The target was a bacterial SnoaL-like domain-containing protein.

Target sequence: MAIALPKPIADYFAADAAKDADGVARCFSDEAIVRDEGHAYSGRDAIRQWKTASSQKYSYTVEPVAIAMEGDRTVVTGHVAGDFPGSPVDLRYGFTLDGGKIAGLEIVA

Starting nanobody, numbered sequentially along the chain: QLQLVESGGGLVQAGGSMRLSCAASRNIFNDAVGWHRQAPGKQRELVAKIVVDDGDEADSVKGRFTISRDNTKNTVYLQMNSLKVEDTAVYYCAAVNPSMSNLYWGQGTQVTVSS

In silico complex, binder last:
Amino acid sequence: MAIALPKPIADYFAADAAKDADGVARCFSDEAIVRDEGHAYSGRDAIRQWKTASSQKYSYTVEPVAIAMEGDRTVVTGHVAGDFPGSPVDLRYGFTLDGGKIAGLEIVA
Amino acid sequence: QLQLVESGGGLVQAGGSMRLSCAASRNIFNDAVGWHRQAPGKQRELVAKIVVDDGDEADSVKGRFTISRDNTKNTVYLQMNSLKVEDTAVYYCAAVNPSMSNLYWGQGTQVTVSS
Repeated sequence: MAIALPKPIADYFAADAAKDADGVARCFSDEAIVRDEGHAYSGRDAIRQWKTASSQKYSYTVEPVAIAMEGDRTVVTGHVAGDFPGSPVDLRYGFTLDGGKIAGLEIVA
Repeated sequence: QLQLVESGGGLVQAGGSMRLSCAASRNIFNDAVGWHRQAPGKQRELVAKIVVDDGDEADSVKGRFTISRDNTKNTVYLQMNSLKVEDTAVYYCAAVNPSMSNLYWGQGTQVTVSS
């Protein structure tokens, strides 16, 4: 049974699965921040470019398998499998939601 | 950016033990880290993987090889016991960050198991 996700998070994973960087960016608010490897990508244009760059490097799938609240974050555990070293792996997607949009994202194990 | 440097390879007698090290230029606790090996004329294969403290070894080496880490040194290890001639290969450390935006490989270290 597929787990229920808040709509902007469900849209994020659907757009990511389709390799739709514009779709991914539209899930975020105008001033949203993605944090990756100590760098902050602020705003939809930077987030689109961040997703475009990563989607060109790998073939992978993400199956959301759990969701929990950790403080102000909505944390989705995704089962990630693909053509990368260490596959498969469970990753924790830490979303901050605001007004039906994603205001922040950081992905950790 | 991340640099990975393997060390610890060399010549060892069958039945012996050897520990490989993968030294990282930054903390790789959240990266998906794998040890791979490539024997002459064969495809590169995953031998062991670790993320956080969740290590797992391929079936072909389970019970003989153990992956582990020392986060104070940003280092991942492969302990290889009961070595067989079939384990002869170049061993590579690899890491991918959690967002899947970057893939890193080390230069490799040769392990030769003599009978």

All structures and binding effects described here were computed, and experiments would be needed to confirm them.

## Variant 1

Introducing Ala32Leu/Met100Leu/Leu103Ser into the binder greatly increased its predicted affinity. In CDR1, Ala32 had only grazed the target, whereas leucine lay against target Phe84, Gly86 and Val89, plausibly covering more nonpolar surface. In CDR3, Leu100 retained target Tyr60 and Phe84 while exchanging Tyr58 for Leu91, and Ser103 hydrogen-bonded to target Tyr58 without the former packing. The contributions could not be separated, and all three changes were carried forward as the running best.

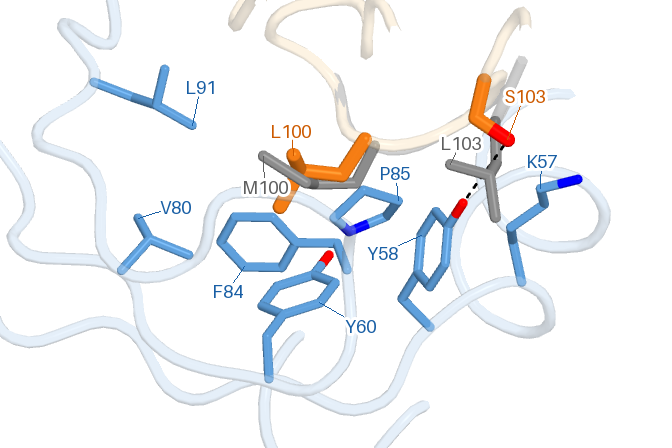
Met100Leu and Leu103Ser near target Tyr58, Tyr60, Phe84 and Leu91, with old side chains gray, new ones orange and target residues blue. In every panel, a dashed line is a polar contact in that particular model; the discussion ignores those that don't recur across predictions.

## Variant 2

For Lys49Ser/Leu100Met/Asn102Tyr/Ser103Glu, predicted binding was sharply down from the running best. The binder could not be placed reliably, so its new contacts were unknown. Lys49 in CDR2 had hydrogen-bonded to the backbone of target Gly86 and Pro88, which serine was probably too short to reach.

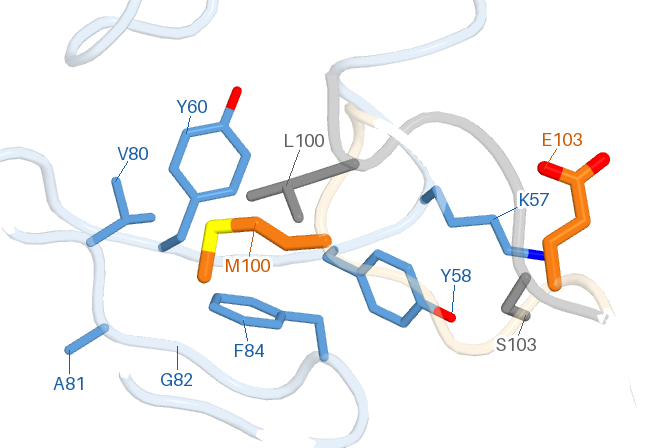
Leu100Met and Ser103Glu, overlaid on the earlier pose, near target Tyr58, Tyr60 and Phe84.

## Variant 3

The Asn30Tyr/Val96Tyr/Ser103Ala/Tyr104Lys variant was modelled as strongly affinity-reducing. No dependable complex emerged, but the changes removed the hydroxyls of binder Ser103 and Tyr104, residues that had bonded to target Tyr58 and Glu37, respectively. Tyrosine may also have been too bulky where Val96 had met target Pro85.

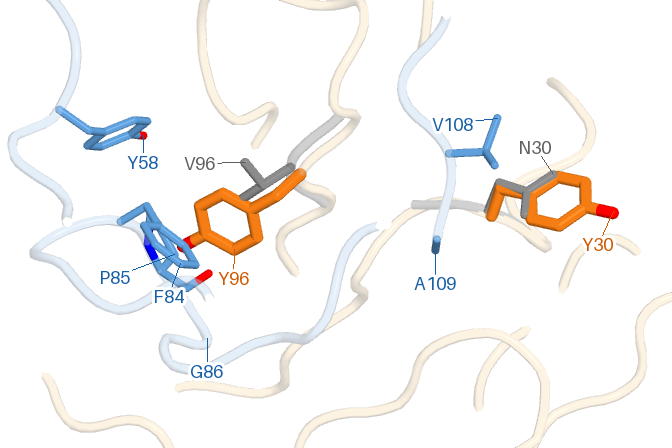
Val96Tyr and Asn30Tyr, overlaid on the earlier pose, near target Pro85, Val108 and Ala109.

## Variant 4

Introducing Val51Leu/Pro98Leu/Ser99Gly decreased the computed affinity. Binder Leu51 still met target Ala109, and Gly99 bonded to target Asp36 through its backbone. Leu98 added target Leu91 to proline's contacts, while binder Leu100 lost it. These modest differences did not explain the decline.

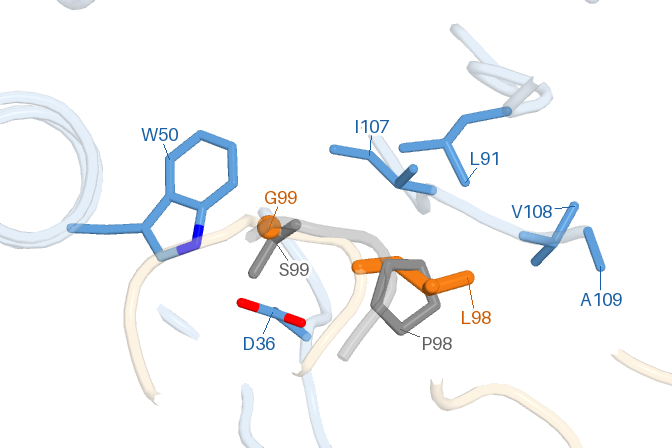
Pro98Leu and Ser99Gly near target Asp36, Leu91 and Ile107.

## Variant 5

With Asn30Tyr/Val51Leu/Ser103Tyr, predicted binding fell steeply. Binder Asn30 and Val51 had lain near target Ala109, and Ser103 had bonded to target Tyr58. Enlarging all three may have crowded the interface, although the modelled arrangement was too uncertain to show this.

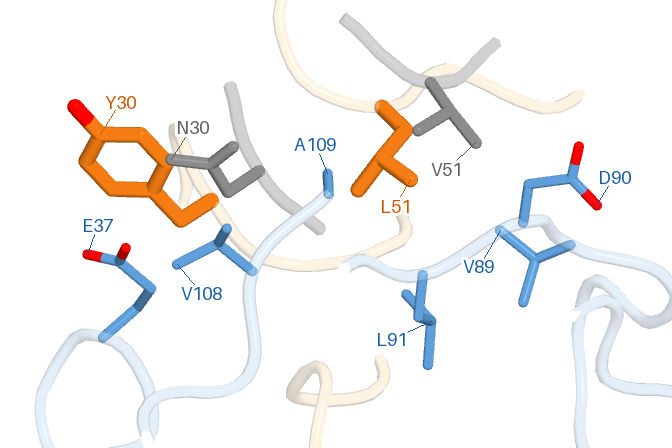
Val51Leu and Asn30Tyr near target Val89, Val108 and Ala109.

## Variant 6

The Phe29Tyr/Asp31Leu/Pro98Leu/Ser101Thr variant was predicted to enhance affinity and became the running best. Binder Leu31 rested against target Glu37, where aspartate had offered a like charge and no stable contact. Leu98 reached beyond target Ile107 and Val108 to Leu91 and Ala109, and Thr101 added a hydrogen bond to target Asp36. Binder position 29 made no lasting contact in either form. Better packing and the added bond may both have contributed.

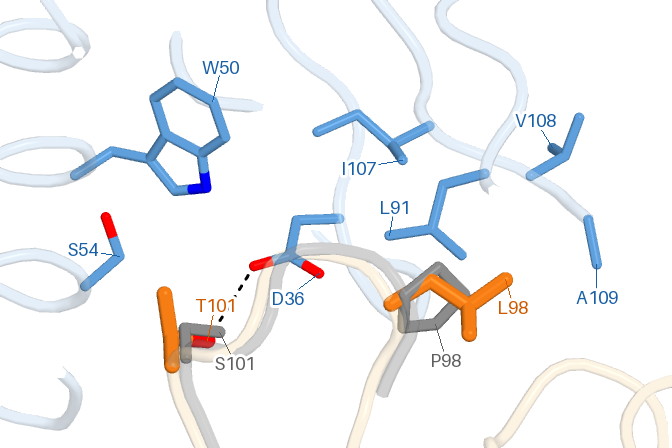
Pro98Leu and Ser101Thr near target Asp36, Ser54, Leu91 and Ile107.

## Variant 7

Introducing Arg26Tyr/Ser99Arg/Tyr104Val greatly decreased the expected affinity. Binder Arg99 formed a salt bridge with target Asp36, but target Glu37 lost its salt bridge to Arg26, its hydrogen bond to Tyr104 and its packing with Leu31. Neither Tyr26 nor Val104 engaged the target consistently. Pairing one carboxylate apparently did not compensate for stripping partners from its neighbour.

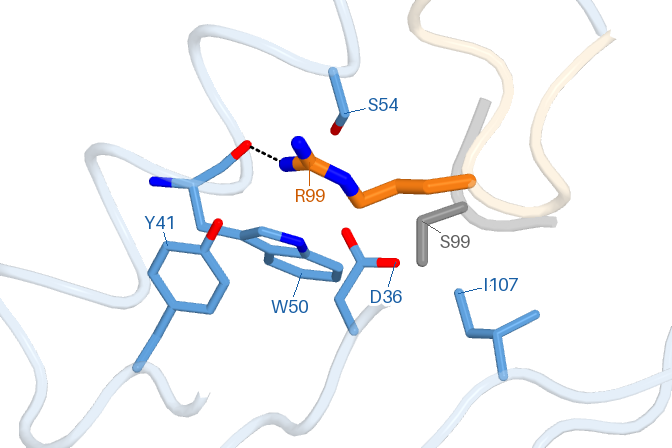
Ser99Arg near target Asp36, Trp50 and Ser54.

## Variant 8

For Val96Thr/Asn97Gln/Leu98Lys/Ser99Arg, computed binding was far down, and no reliable structure resulted. Binder Leu98 had occupied a hydrophobic patch on the target, where lysine's charge would probably be costly to bury. Longer side chains may also have disturbed the bonds from Asn97 and Ser99 to target Asp36.

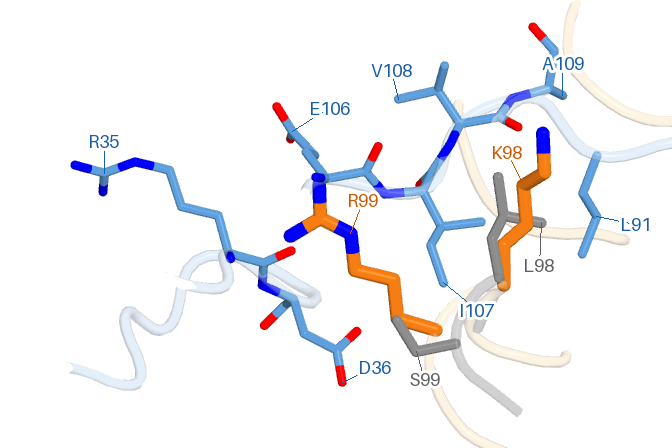
Ser99Arg and Leu98Lys, overlaid on the earlier pose, near target Asp36, Leu91 and Ile107.

## Variant 9

The Lys49Leu/Ala94Lys/Val96Tyr/Leu100Pro variant was strongly affinity-reducing in the prediction, and its binding mode was unresolved. Leucine could not reproduce the side-chain bonds from Lys49 to the target backbone. Larger residues beside target Pro85 may have clashed, and proline may have distorted CDR3.

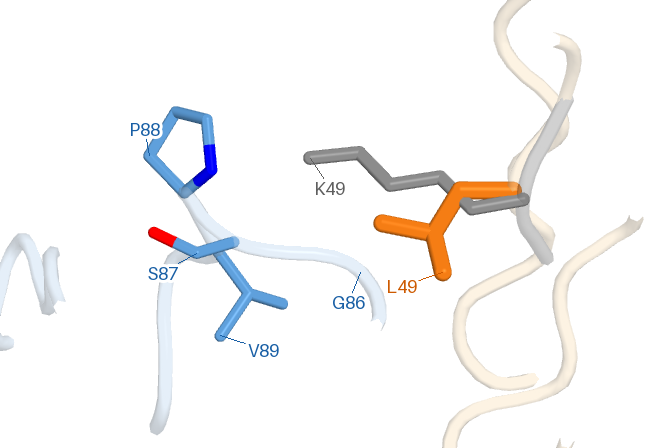
Lys49Leu, overlaid on the earlier pose, near target Gly86 and Pro88.

## Variant 10

Introducing Ala94Pro/Asn97His/Leu98Tyr/Ser103Ile lowered the predicted affinity. Binder His97 and Tyr98 kept their predecessors' partners, and Pro94 settled against target Pro85. However, Ile103 replaced the hydrogen bond to target Tyr58 with nonpolar contact, and the unchanged Ser99 lost its bond to target Asp36. The polar losses may have outweighed the added packing.

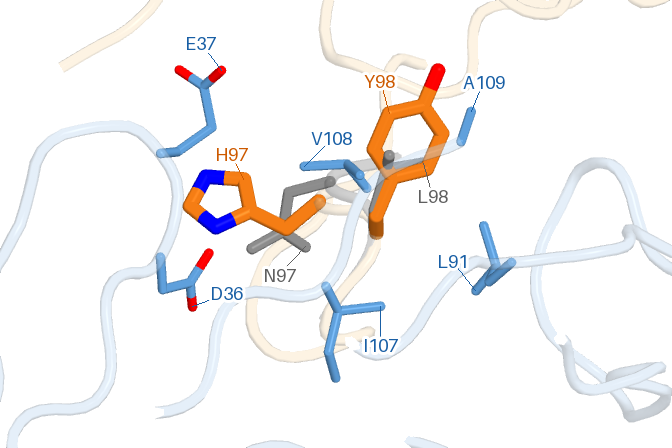
Leu98Tyr and Asn97His near target Asp36, Glu37 and Ile107.

## Variant 11

With Asn30Gly/Leu31Asp/Val51Leu/Leu98Pro, predicted binding was essentially flat, and the running best was retained. Binder Asp31 returned a negative charge beside target Glu37, and Pro98 gave up target Leu91 and Ala109. New contacts, from Leu51 to target Val89 and from Thr101 to target Trp50, may have offset these effects.

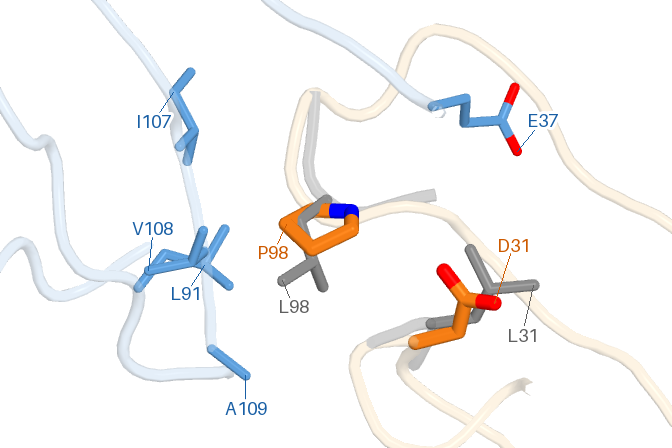
Leu98Pro and Leu31Asp near target Glu37, Leu91 and Ile107.

## Variant 12

The Val52Gly/Gly55Thr/Ser99Gly variant was computed to be affinity-enhancing and became the running best. In CDR2, position 52 only brushed target Ala109 and position 55 had no stable partner, before or after. Gly99 bonded to target Asp36 through its backbone but lost serine's packing against Asp36 and Trp50, and binder Thr101 lost its bond to Asp36. The contacts therefore did not account for the gain. Ser99Gly had also been part of the unfavourable variant 4, suggesting that the accompanying residues mattered.

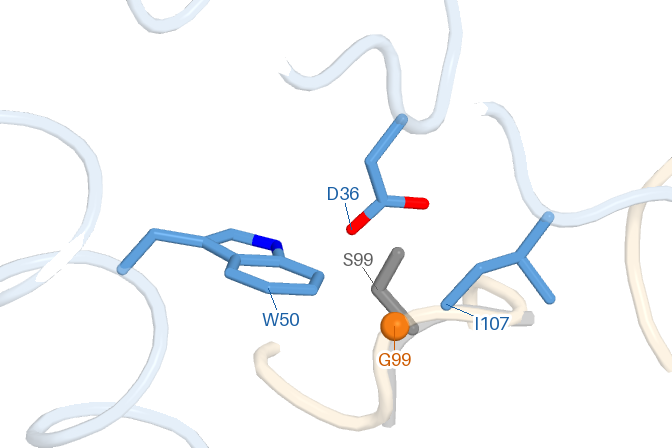
Ser99Gly near target Asp36, Trp50 and Ile107.

## Variant 13

Introducing Val51Ala/Leu100Ile/Thr101Ile decreased the modelled affinity. CDR3 appeared to slip by a residue: Ile100 moved to the target helix at Trp50, Ala53 and Ser54, while Ile101 took over target Tyr60 and Phe84. Although new hydrogen bonds formed, those from Gly99 to target Asp36 and from Tyr104 to target Glu37 disappeared, and Ala51 scarcely reached target Ala109. The rearranged loop presumably fitted less well.

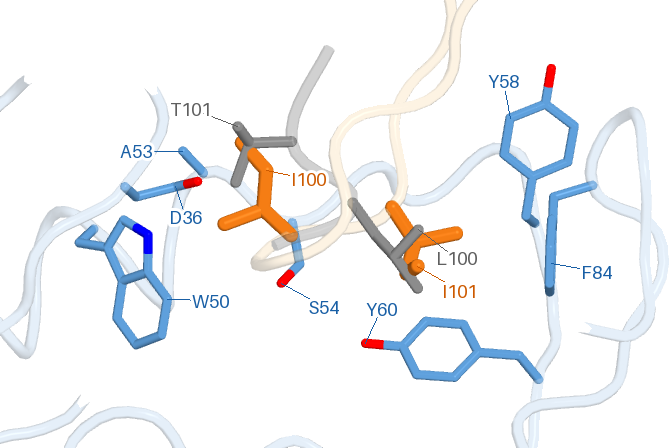
Leu100Ile and Thr101Ile near target Trp50, Ser54, Tyr60 and Phe84.

## Variant 14

For Asn30Leu/Leu98Trp/Gly99Tyr/Leu100Trp, expected binding dropped sharply, with no trustworthy placement of the binder. Three consecutive aromatic residues probably exceeded the space that Leu98, Gly99 and Leu100 had filled. Leucine also lacked the amide of binder Asn30, which had bonded to the backbone of target Ala109.

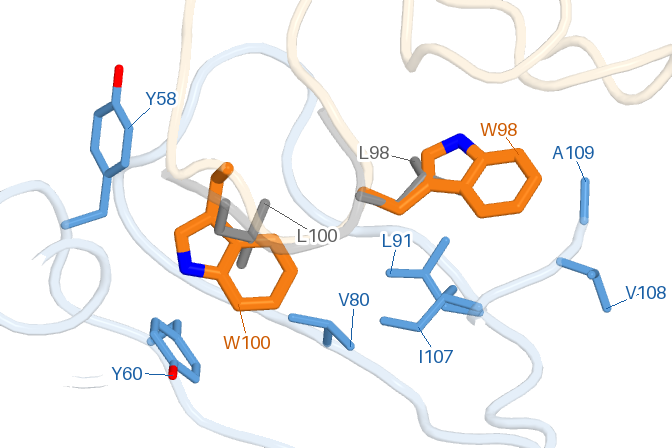
Leu98Trp and Leu100Trp near target Tyr60, Leu91 and Ile107.

## Variant 15

The Lys49Leu/Asn97Arg/Ser103Val variant was predicted to reduce affinity greatly. Binder Arg97 exchanged the bond to target Asp36 for a salt bridge with Glu37 and bonds to His39 and Tyr41, while binder Tyr104 lost its hold on Glu37. Leu49 and Val103 still touched the target but no longer hydrogen-bonded to it. Arginine's new interactions seemingly could not replace the established network.

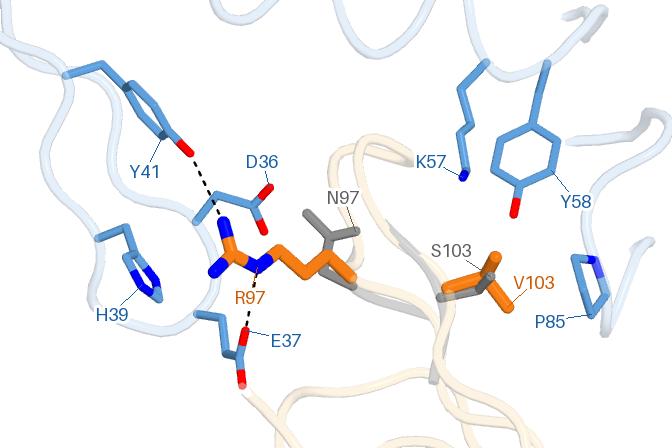
Asn97Arg and Ser103Val near target Glu37, His39, Tyr41 and Tyr58.

## Variant 16

Introducing Lys49Leu/Gly99Met/Tyr104Phe greatly decreased the predicted affinity. Binder Met99 made broad contact, including with target Val34, Tyr41 and Trp50, but lost the backbone bond to Asp36. Leu49 again forfeited the bonds to target Gly86 and Pro88. Phe104 no longer engaged target Glu37, suggesting that tyrosine's hydroxyl had secured that contact.

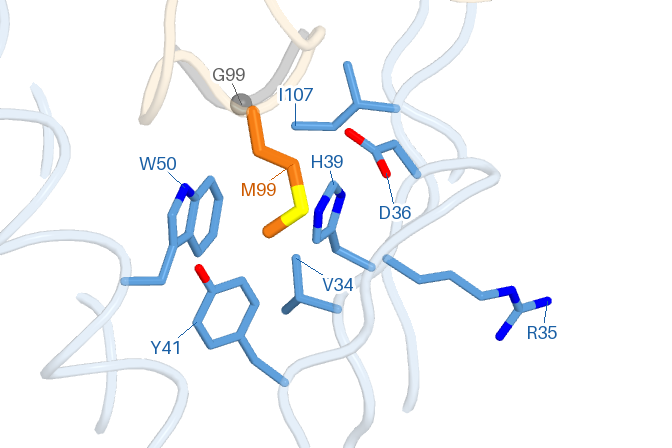
Gly99Met near target Val34, Asp36, Tyr41 and Trp50.

## The resulting design

The best design overall was variant 12, which combined Phe29Tyr/Asp31Leu/Ala32Leu/Val52Gly/Gly55Thr/Pro98Leu/Ser99Gly/Met100Leu/Ser101Thr/Leu103Ser. Its predicted binding was far better than that of the starting nanobody, and its interface was modelled with confidence.

Final sequence: QLQLVESGGGLVQAGGSMRLSCAASRNIYNLLVGWHRQAPGKQRELVAKIVGDDTDEADSVKGRFTISRDNTKNTVYLQMNSLKVEDTAVYYCAAVNLGLTNSYWGQGTQVTVSS

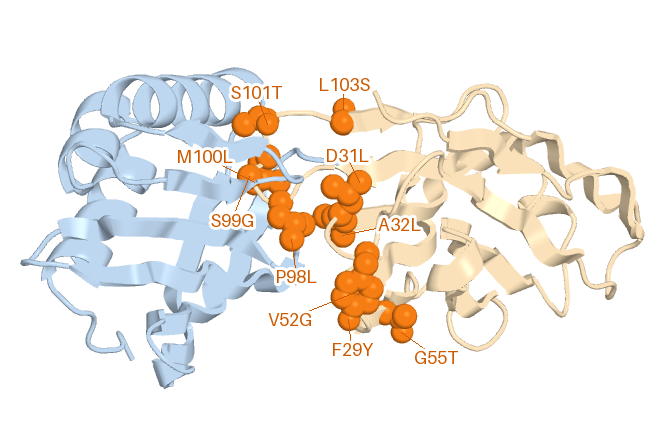
The whole final complex, with the target pale blue, the binder pale orange and side chains that differ from the start as orange spheres.

Because changes always came in groups, preferences at individual positions remained inferences. The predictions favoured medium-sized hydrophobic side chains on the target's nonpolar patches: Leu32 against target Phe84 and Val89, Leu100 against target Tyr60 and Phe84, and Leu98 against target Leu91, Ile107 and Val108, although proline was tolerated there. Binder His36, Val96 and Trp105 surrounded target Pro85.

Around this packing, the predictions favoured specific polar partners: Arg26 and Tyr104 for target Glu37, Asn97 and a small glycine or serine at binder position 99 for target Asp36, Lys49 for the target backbone at Gly86 and Pro88, and Ser103 for target Tyr58. They disfavoured variants with bulk at binder position 99, tyrosine at 96 or a charge at 98, and those that gave up the bonds of Lys49, Ser103 or Tyr104, even when new contacts formed elsewhere.